Q: What is the target, and where is its site?

A: It is a pilin gene-inverting protein from Alphaproteobacteria, possibly just one domain, and the site is mostly helical. All structures and binding outcomes here are predicted, and none is measured.

Q: Here is the target: MLFEATGSYDSCLRRALAAAAIPFARVNPARARDFARATGRLAKTDAIDAQMLAAMARSLRPACTSTPSLEREALARLHKRRDQLVLMRKQERTRLVAIDDPIIIEDIEAHIAWLAKQIAEIERQISALIKASAQLTEDQTLLRSIPGIGPVAAATLSALMPELGCLSPKSVAAMAGLAPFNVDSGQFRGRRIIKGGRRRVREALYMAAVSAIRSAHRFAQIYKAMINAGKPAKVAIIAIARKILVTANAIIRDKKPFHP

And here is the starting nanobody, numbered sequentially along its chain: QVQLQESGGGLVQAGGSLRLSCAASGSSFKFFVMGWYRQAPGKEREFVATIFLQGITIYADSVKGRFTISRDNAKNTVYLQMNSLKPEDTAVYYCAVDDGDDFDWDDEDNYWGQGTQVTVSS

Predicted complex (target, then binder):
Amino acid sequence: MLFEATGSYDSCLRRALAAAAIPFARVNPARARDFARATGRLAKTDAIDAQMLAAMARSLRPACTSTPSLEREALARLHKRRDQLVLMRKQERTRLVAIDDPIIIEDIEAHIAWLAKQIAEIERQISALIKASAQLTEDQTLLRSIPGIGPVAAATLSALMPELGCLSPKSVAAMAGLAPFNVDSGQFRGRRIIKGGRRRVREALYMAAVSAIRSAHRFAQIYKAMINAGKPAKVAIIAIARKILVTANAIIRDKKPFHP
Amino acid sequence: QVQLQESGGGLVQAGGSLRLSCAASGSSFKFFVMGWYRQAPGKEREFVATIFLQGITIYADSVKGRFTISRDNAKNTVYLQMNSLKPEDTAVYYCAVDDGDDFDWDDEDNYWGQGTQVTVSS
């Protein structure tokens, strides 16, 4: 937690950040940790580093210095609940594979059906929340113009990457855990950053990349070229996911739909 | 640890058909990407087909229209239906899968099977 390490240190840095207009990190400490992790910097101590906070300020200055809207916070809460329900359903489905007792199978199947109904209800509430907000509706329209991004992926990006449109292409890819980092020691640090990034965002973008490969001939050609060059399939898909994310960032920043 | 078991290879005359299968075991991993590759003697391994979790497929141009990849997610098994076989299809066929849900960035290789020989005689 960048701002919660010490009280006196936090007070000094708060005054400096107030002058630099970085209230976002105080309001959204999880996102501040994600930013530090995504830029290849982790707090080396429990104390907040003024240099790292200054880098955050430069990265987040335009639109990300403001407090997230109430509707964006509500969207994030609904999406978090949806993800919890989806995880519960996945866990129950995994249990069914190993169980052959008919009484227990019936119990688990009833729970899965109930979870499916609850997921559908949360998805309706997410849709209603988006429709009620001019800002979120505009963002959804812009994001869905990108090949491979459907309603679910667009909602995920809006809910879990509120800084979209506010970061450089390198920073946005790094924050989502899709960029290769320049690391001294290599693999171990890179793996930690990827695992510590926004896993749900990575999953959504991975699925969007797969959909883009089917729906857009250019993305299919990019995939085949990478595979023919010897890249593992997962590496090729991650590269396409990164292209989609960088495009989404530019589209939200510029408020202009995708142009091929 | 993921273990892959290929089967279905063999000798077939040109124009014939074979169906390869590859069962994955070793955990409850959900594979996002499953695929088939082949290696003819003296040549580098080449891509044949990919199938994603959603059922989307990509084929090498040399096999498109003749080969069909499919998967059974409940059995963690990938299939390759090979029709209208040609002598040029003679190779060891390998299945490959990704390492599951981690979505890590590292340039790690796929998990690979041991291979199954396909021989197409004229």

Each variant modifies the best design so far, the parent. If the binder carries Asp109 to Leu and Asn110 to Trp in CDR3, does binding get stronger?

A: No, it is predicted to weaken sharply. In the parent, Asn110 rests against the target's Pro232 and Asp109 grazes it. The variant has no reliable pose, so the contacts cannot explain the loss.

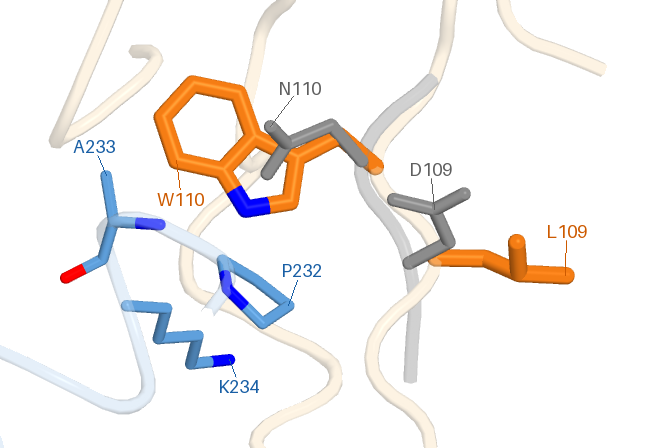
Asp109 to Leu and Asn110 to Trp, laid onto the parent's pose near target Pro232, with old side chains gray, new ones orange and target residues blue. Dashes in these pictures mark polar contacts in a single prediction; the text follows the consensus of the predictions, so the two can differ.

Q: Is the variant with Asp101 to Val and Asp102 to Asn, in CDR3, a weaker or stronger partner?

A: Much weaker, by prediction, with no dependable pose. Asp101 has no lasting contact, but Asp102 forms a salt bridge with target Arg199. Removing two negative charges beside a basic surface may be the cost.

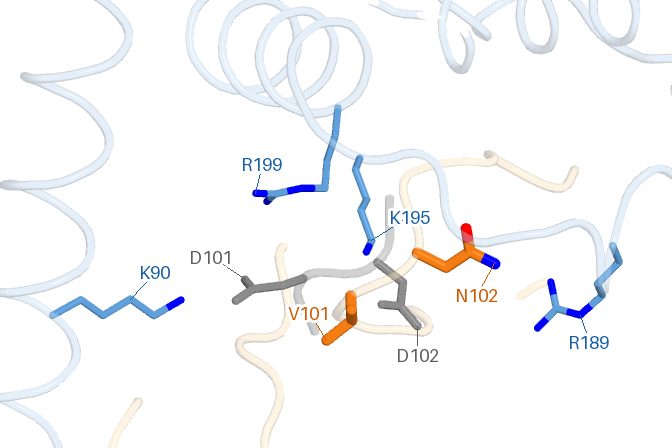
Asp101 to Val and Asp102 to Asn near target Lys90 and Arg199.

Q: Do Trp105 to Glu and Asn110 to Asp, in CDR3, leave binding unchanged?

A: No, predicted binding drops steeply, and the pose is uncertain. Trp105 lies against the target's Ile194 and Ile238, greasy partners that probably suit a carboxylate poorly. The swap beside target Pro232 may also contribute.

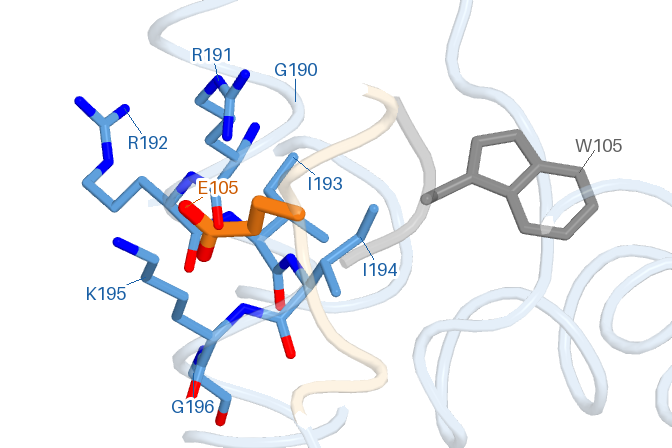
Trp105 to Glu, laid onto the parent's pose near target Arg191 and Ile194.

Q: What is the net effect of Asp101 to Tyr alone?

A: A net loss in predicted binding. Tyrosine only brushes target Arg199. Although the aspartate has no steady partner, its charge may help at a distance.

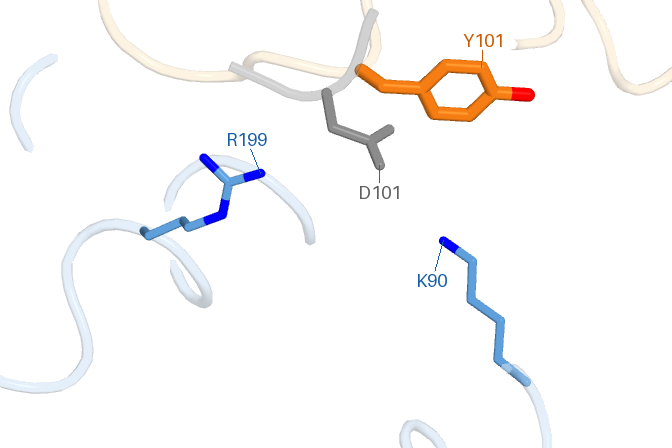
Asp101 to Tyr near target Lys90 and Arg199.

Q: What's Asp107 to Glu, in CDR3, likely to do to binding?

A: Likely nothing, the prediction says. Aspartate makes no stable contact, and the longer glutamate keeps the charge while just reaching target Pro180. The starting design remains the parent.

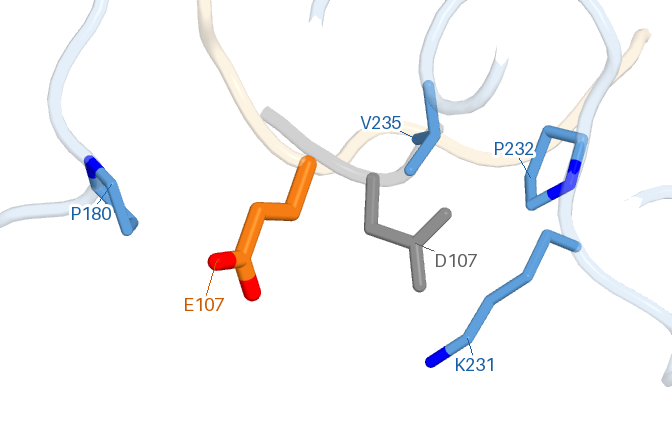
Asp107 to Glu near target Pro180 and Pro232.

Q: If CDR2 carries Phe52 to Trp and Leu53 to Ile, does binding get stronger?

A: No, it is expected to weaken greatly, and no trustworthy pose emerges. Phe52 nestles among the target's Val210, Tyr223 and Ile237, while Leu53 has no regular partner. Tryptophan may fit that hydrophobic patch badly, though neither swap is isolated.

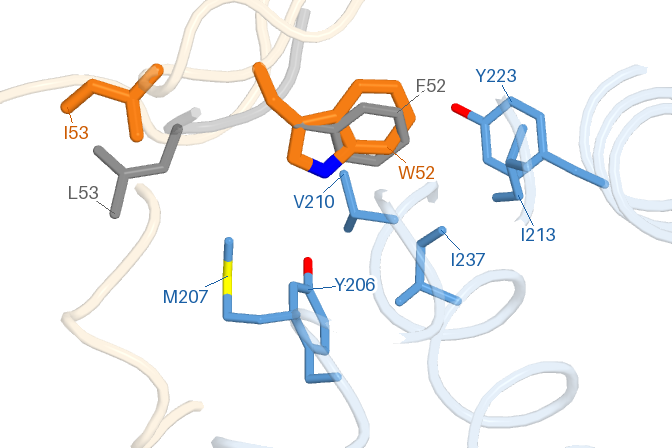
Phe52 to Trp and Leu53 to Ile near target Val210, Tyr223 and Ile237.

Q: Is the variant with Ile58 to Val in CDR2 and Glu108 to Met in CDR3 weaker or stronger?

A: Stronger, it appears from the prediction. Valine keeps the target's Tyr223 and Lys224 but gives up Ile213. Where Glu108 skims target Pro232, methionine settles against Lys234, Val235 and Ile238, plausibly because its flexible, nonpolar chain suits their hydrocarbon surfaces. Both swaps enter the new parent.

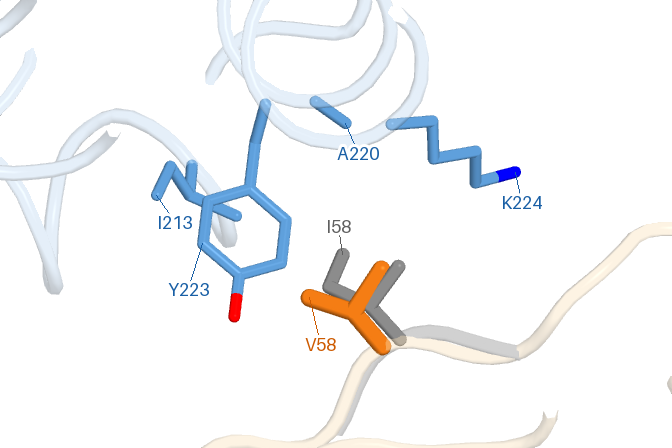
Ile58 to Val near target Ile213, Tyr223 and Lys224.

Q: Do Asp104 to Glu and Trp105 to Phe, in CDR3, leave binding unchanged?

A: No, predicted binding goes up. Position 104 trades a salt bridge with target Lys195 for bridges with Arg199 and Arg202, perhaps through longer reach. Phenylalanine loses tryptophan's hydrogen bond to the backbone of target Gly177, keeps Leu178 and Ile238, and adds Arg202, Tyr206 and Lys234. The binder's Asp101 also gains a salt bridge with that lysine. Both swaps carry forward.

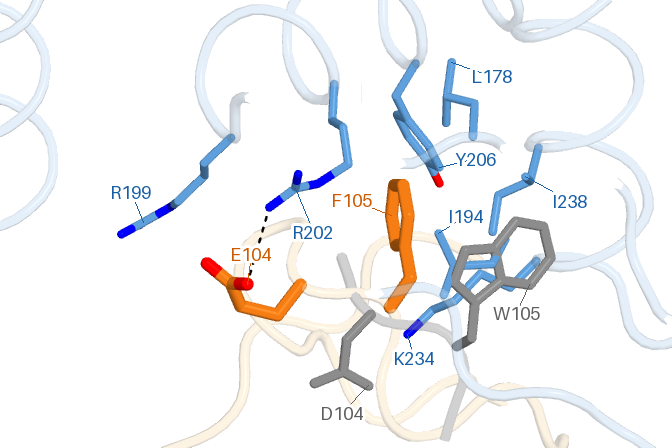
Asp104 to Glu and Trp105 to Phe near target Arg199, Arg202 and Ile238, with the old binder laid onto the new pose.

Q: What is the net effect of returning Glu104 to Asp and Met108 to Glu?

A: A large predicted loss. Aspartate holds target Arg202 but loses Arg199, and glutamate only grazes target Pro232 and Val235 instead of packing closely. The binder's Asp101 loses its bridge too. Either reversal could be responsible.

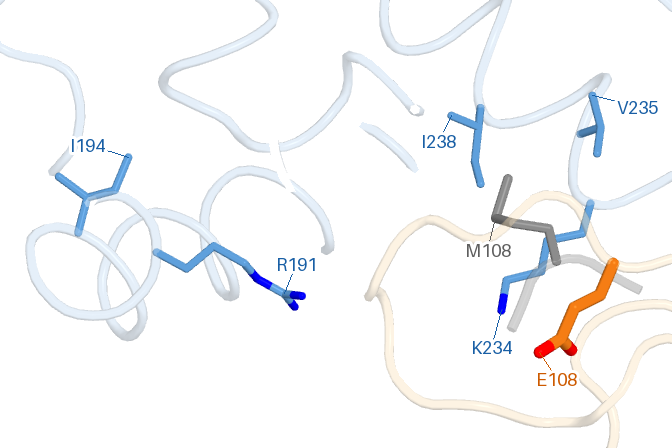
Met108 to Glu near target Lys234, Val235 and Ile238.

Q: What are Asp99 to Leu and Phe103 to Asn, in CDR3, likely to do?

A: Likely diminish binding severely, with no credible pose predicted. Asp99 pairs with target Lys234, while Phe103 covers target Glu203, Tyr206 and Met207 and hydrogen-bonds through its backbone to Arg202. Leucine cannot replace the charge, nor asparagine the broad ring, so both may matter.

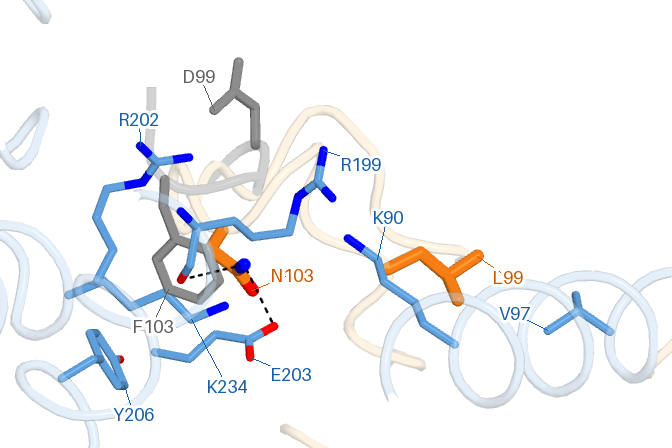
Asp99 to Leu and Phe103 to Asn near target Glu203, Tyr206 and Lys234.

Q: If the binder carries Phe32 to Trp in CDR1 and Tyr59 to Asn in CDR2, does binding get stronger?

A: No, the modelled binding weakens a great deal. Tryptophan keeps target Tyr206 and adds Met207, but position 59 loses its backbone hydrogen bond to target Lys224 and merely brushes Asn228. The pose shifts, breaking the salt bridges of the binder's Asp101 and Asp102. The bigger ring may be displacing the binder, though Asn59 could too.

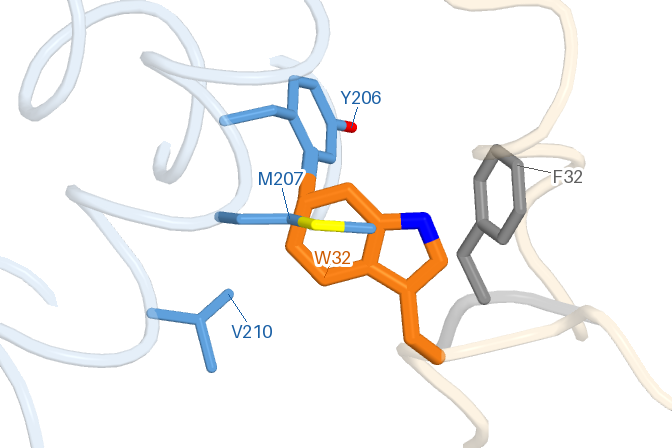
Phe32 to Trp near target Tyr206 and Met207.

Q: Is the variant with Phe52 to Thr and Asn110 to Phe weaker or stronger?

A: Far weaker in the prediction, which finds no convincing pose. Threonine probably cannot fill Phe52's place among the target's Val210, Tyr223 and Ile237, and a ring may not suit Asn110's spot beside target Pro232.

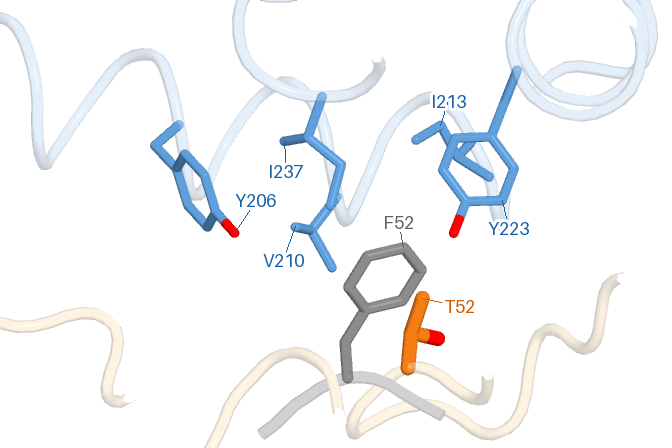
Phe52 to Thr near target Val210, Tyr223 and Ile237.

Q: Do Val58 to Leu and Met108 to Asp leave binding unchanged?

A: No, computed binding falls heavily. Leucine keeps valine's target partners, Tyr223 and Lys224, whereas aspartate abandons methionine's and scarcely reaches target Pro232. The binder shifts, and its Asp101 and Asp102 lose their bridges. The lost nonpolar packing is the likelier cause, though unproven.

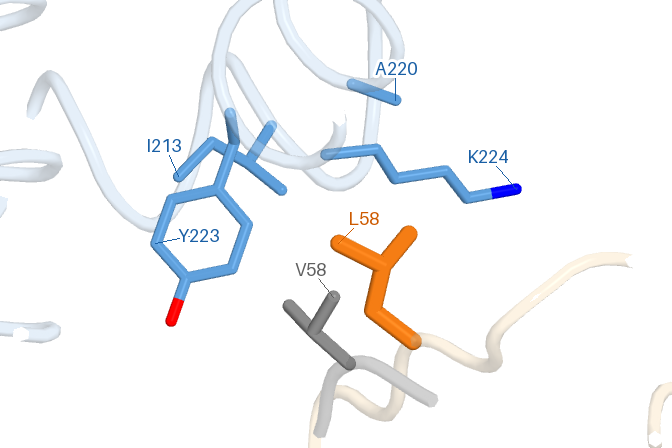
Val58 to Leu near target Tyr223 and Lys224.

Q: What is the net effect of Phe32 to Leu?

A: A net gain in predicted binding. Leucine still leans on target Tyr206 and adds a backbone hydrogen bond to it. The binder's Leu53 now engages that tyrosine in both ways, and Phe52 reaches target Ile213, although Phe103 loses target Met207 and Phe105 loses Tyr206. A smaller side chain may let the loops settle closer. This becomes the parent.

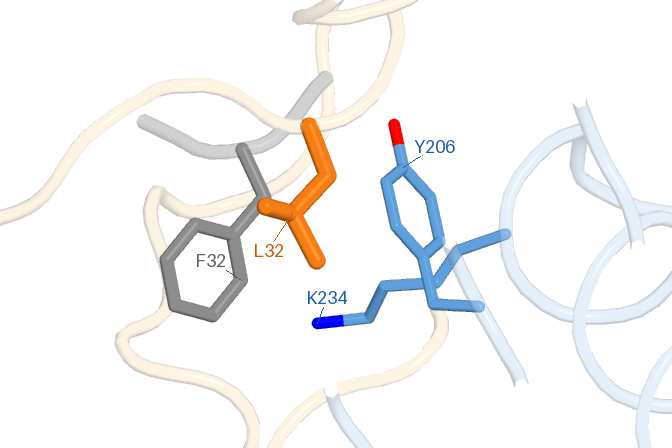
Phe32 to Leu near target Tyr206 and Lys234.

Q: What are Leu53 to Lys and Asp101 to Ile likely to do?

A: Likely diminish binding greatly, by prediction. Lys53 lets go of target Tyr206, and Leu32 loses its hydrogen bond there. Ile101 gives up the bridge to target Lys234 and only skims Glu203. Adding a positive charge while removing a negative one probably suits this basic site poorly.

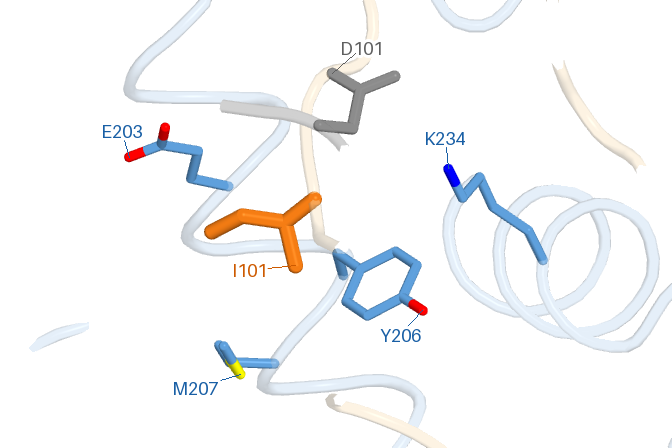
Asp101 to Ile near target Glu203 and Lys234.

Q: If the binder carries Phe105 to Ser, does binding get stronger?

A: No, it is predicted to weaken drastically. The ring lies against the target's Leu178, Arg202 and Ile238, while serine makes only glancing contact with Gly177, Ala179 and Ile238. The pose moves, and the binder's Leu32 and Leu53 lose their hydrogen bonds to target Tyr206. This lone swap suggests the ring anchors more than its own loop.

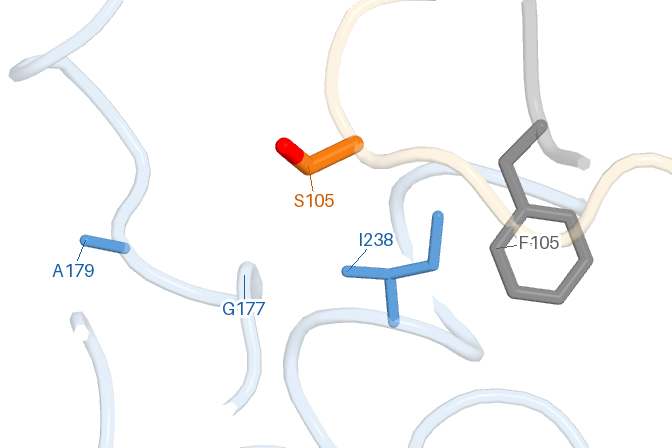
Phe105 to Ser near target Gly177, Ala179 and Ile238, with the old binder laid onto the new pose.

Q: Which design comes out best?

A: The one combining Phe32 to Leu, Ile58 to Val, Asp104 to Glu, Trp105 to Phe and Glu108 to Met. It is predicted to bind far better than the start, with a confidently modelled interface.

Its sequence is: QVQLQESGGGLVQAGGSLRLSCAASGSSFKFLVMGWYRQAPGKEREFVATIFLQGITVYADSVKGRFTISRDNAKNTVYLQMNSLKPEDTAVYYCAVDDGDDFEFDDMDNYWGQGTQVTVSS

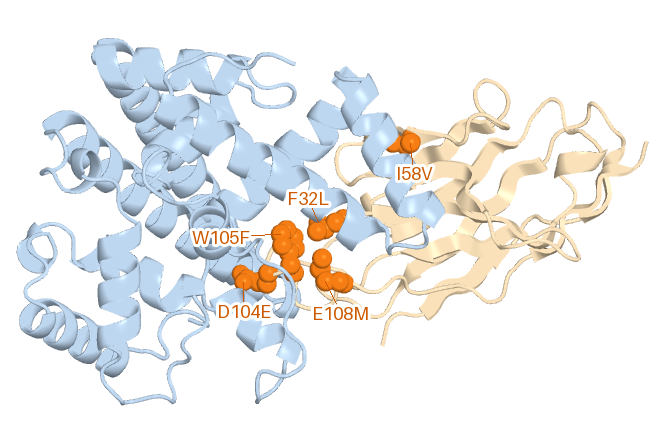
The final complex, with the target pale blue, the binder pale orange and side chains that differ from the start as orange spheres.

Q: So what does this target want from a binder?

A: The predictions favor acidic CDR3 residues alongside well-fitted nonpolar ones. Binder Asp99 and Asp101 meet target Lys234, Asp102 meets Lys90 and Arg199, and Glu104 meets Arg199 and Arg202. Binder Phe105 and Met108 cover target Ile238 and nearby residues, Phe52 fills the patch around target Val210 and Tyr223, and Leu32, Leu53 and Phe103 gather around target Tyr206.

The predictions argue most directly against tyrosine at binder position 101, serine at 105, and phenylalanine over leucine at 32. Less certainly, since those swaps come in pairs, they discourage removing the other bridging acids, placing acids at 105 or 108, resizing Phe52 and replacing Asn110.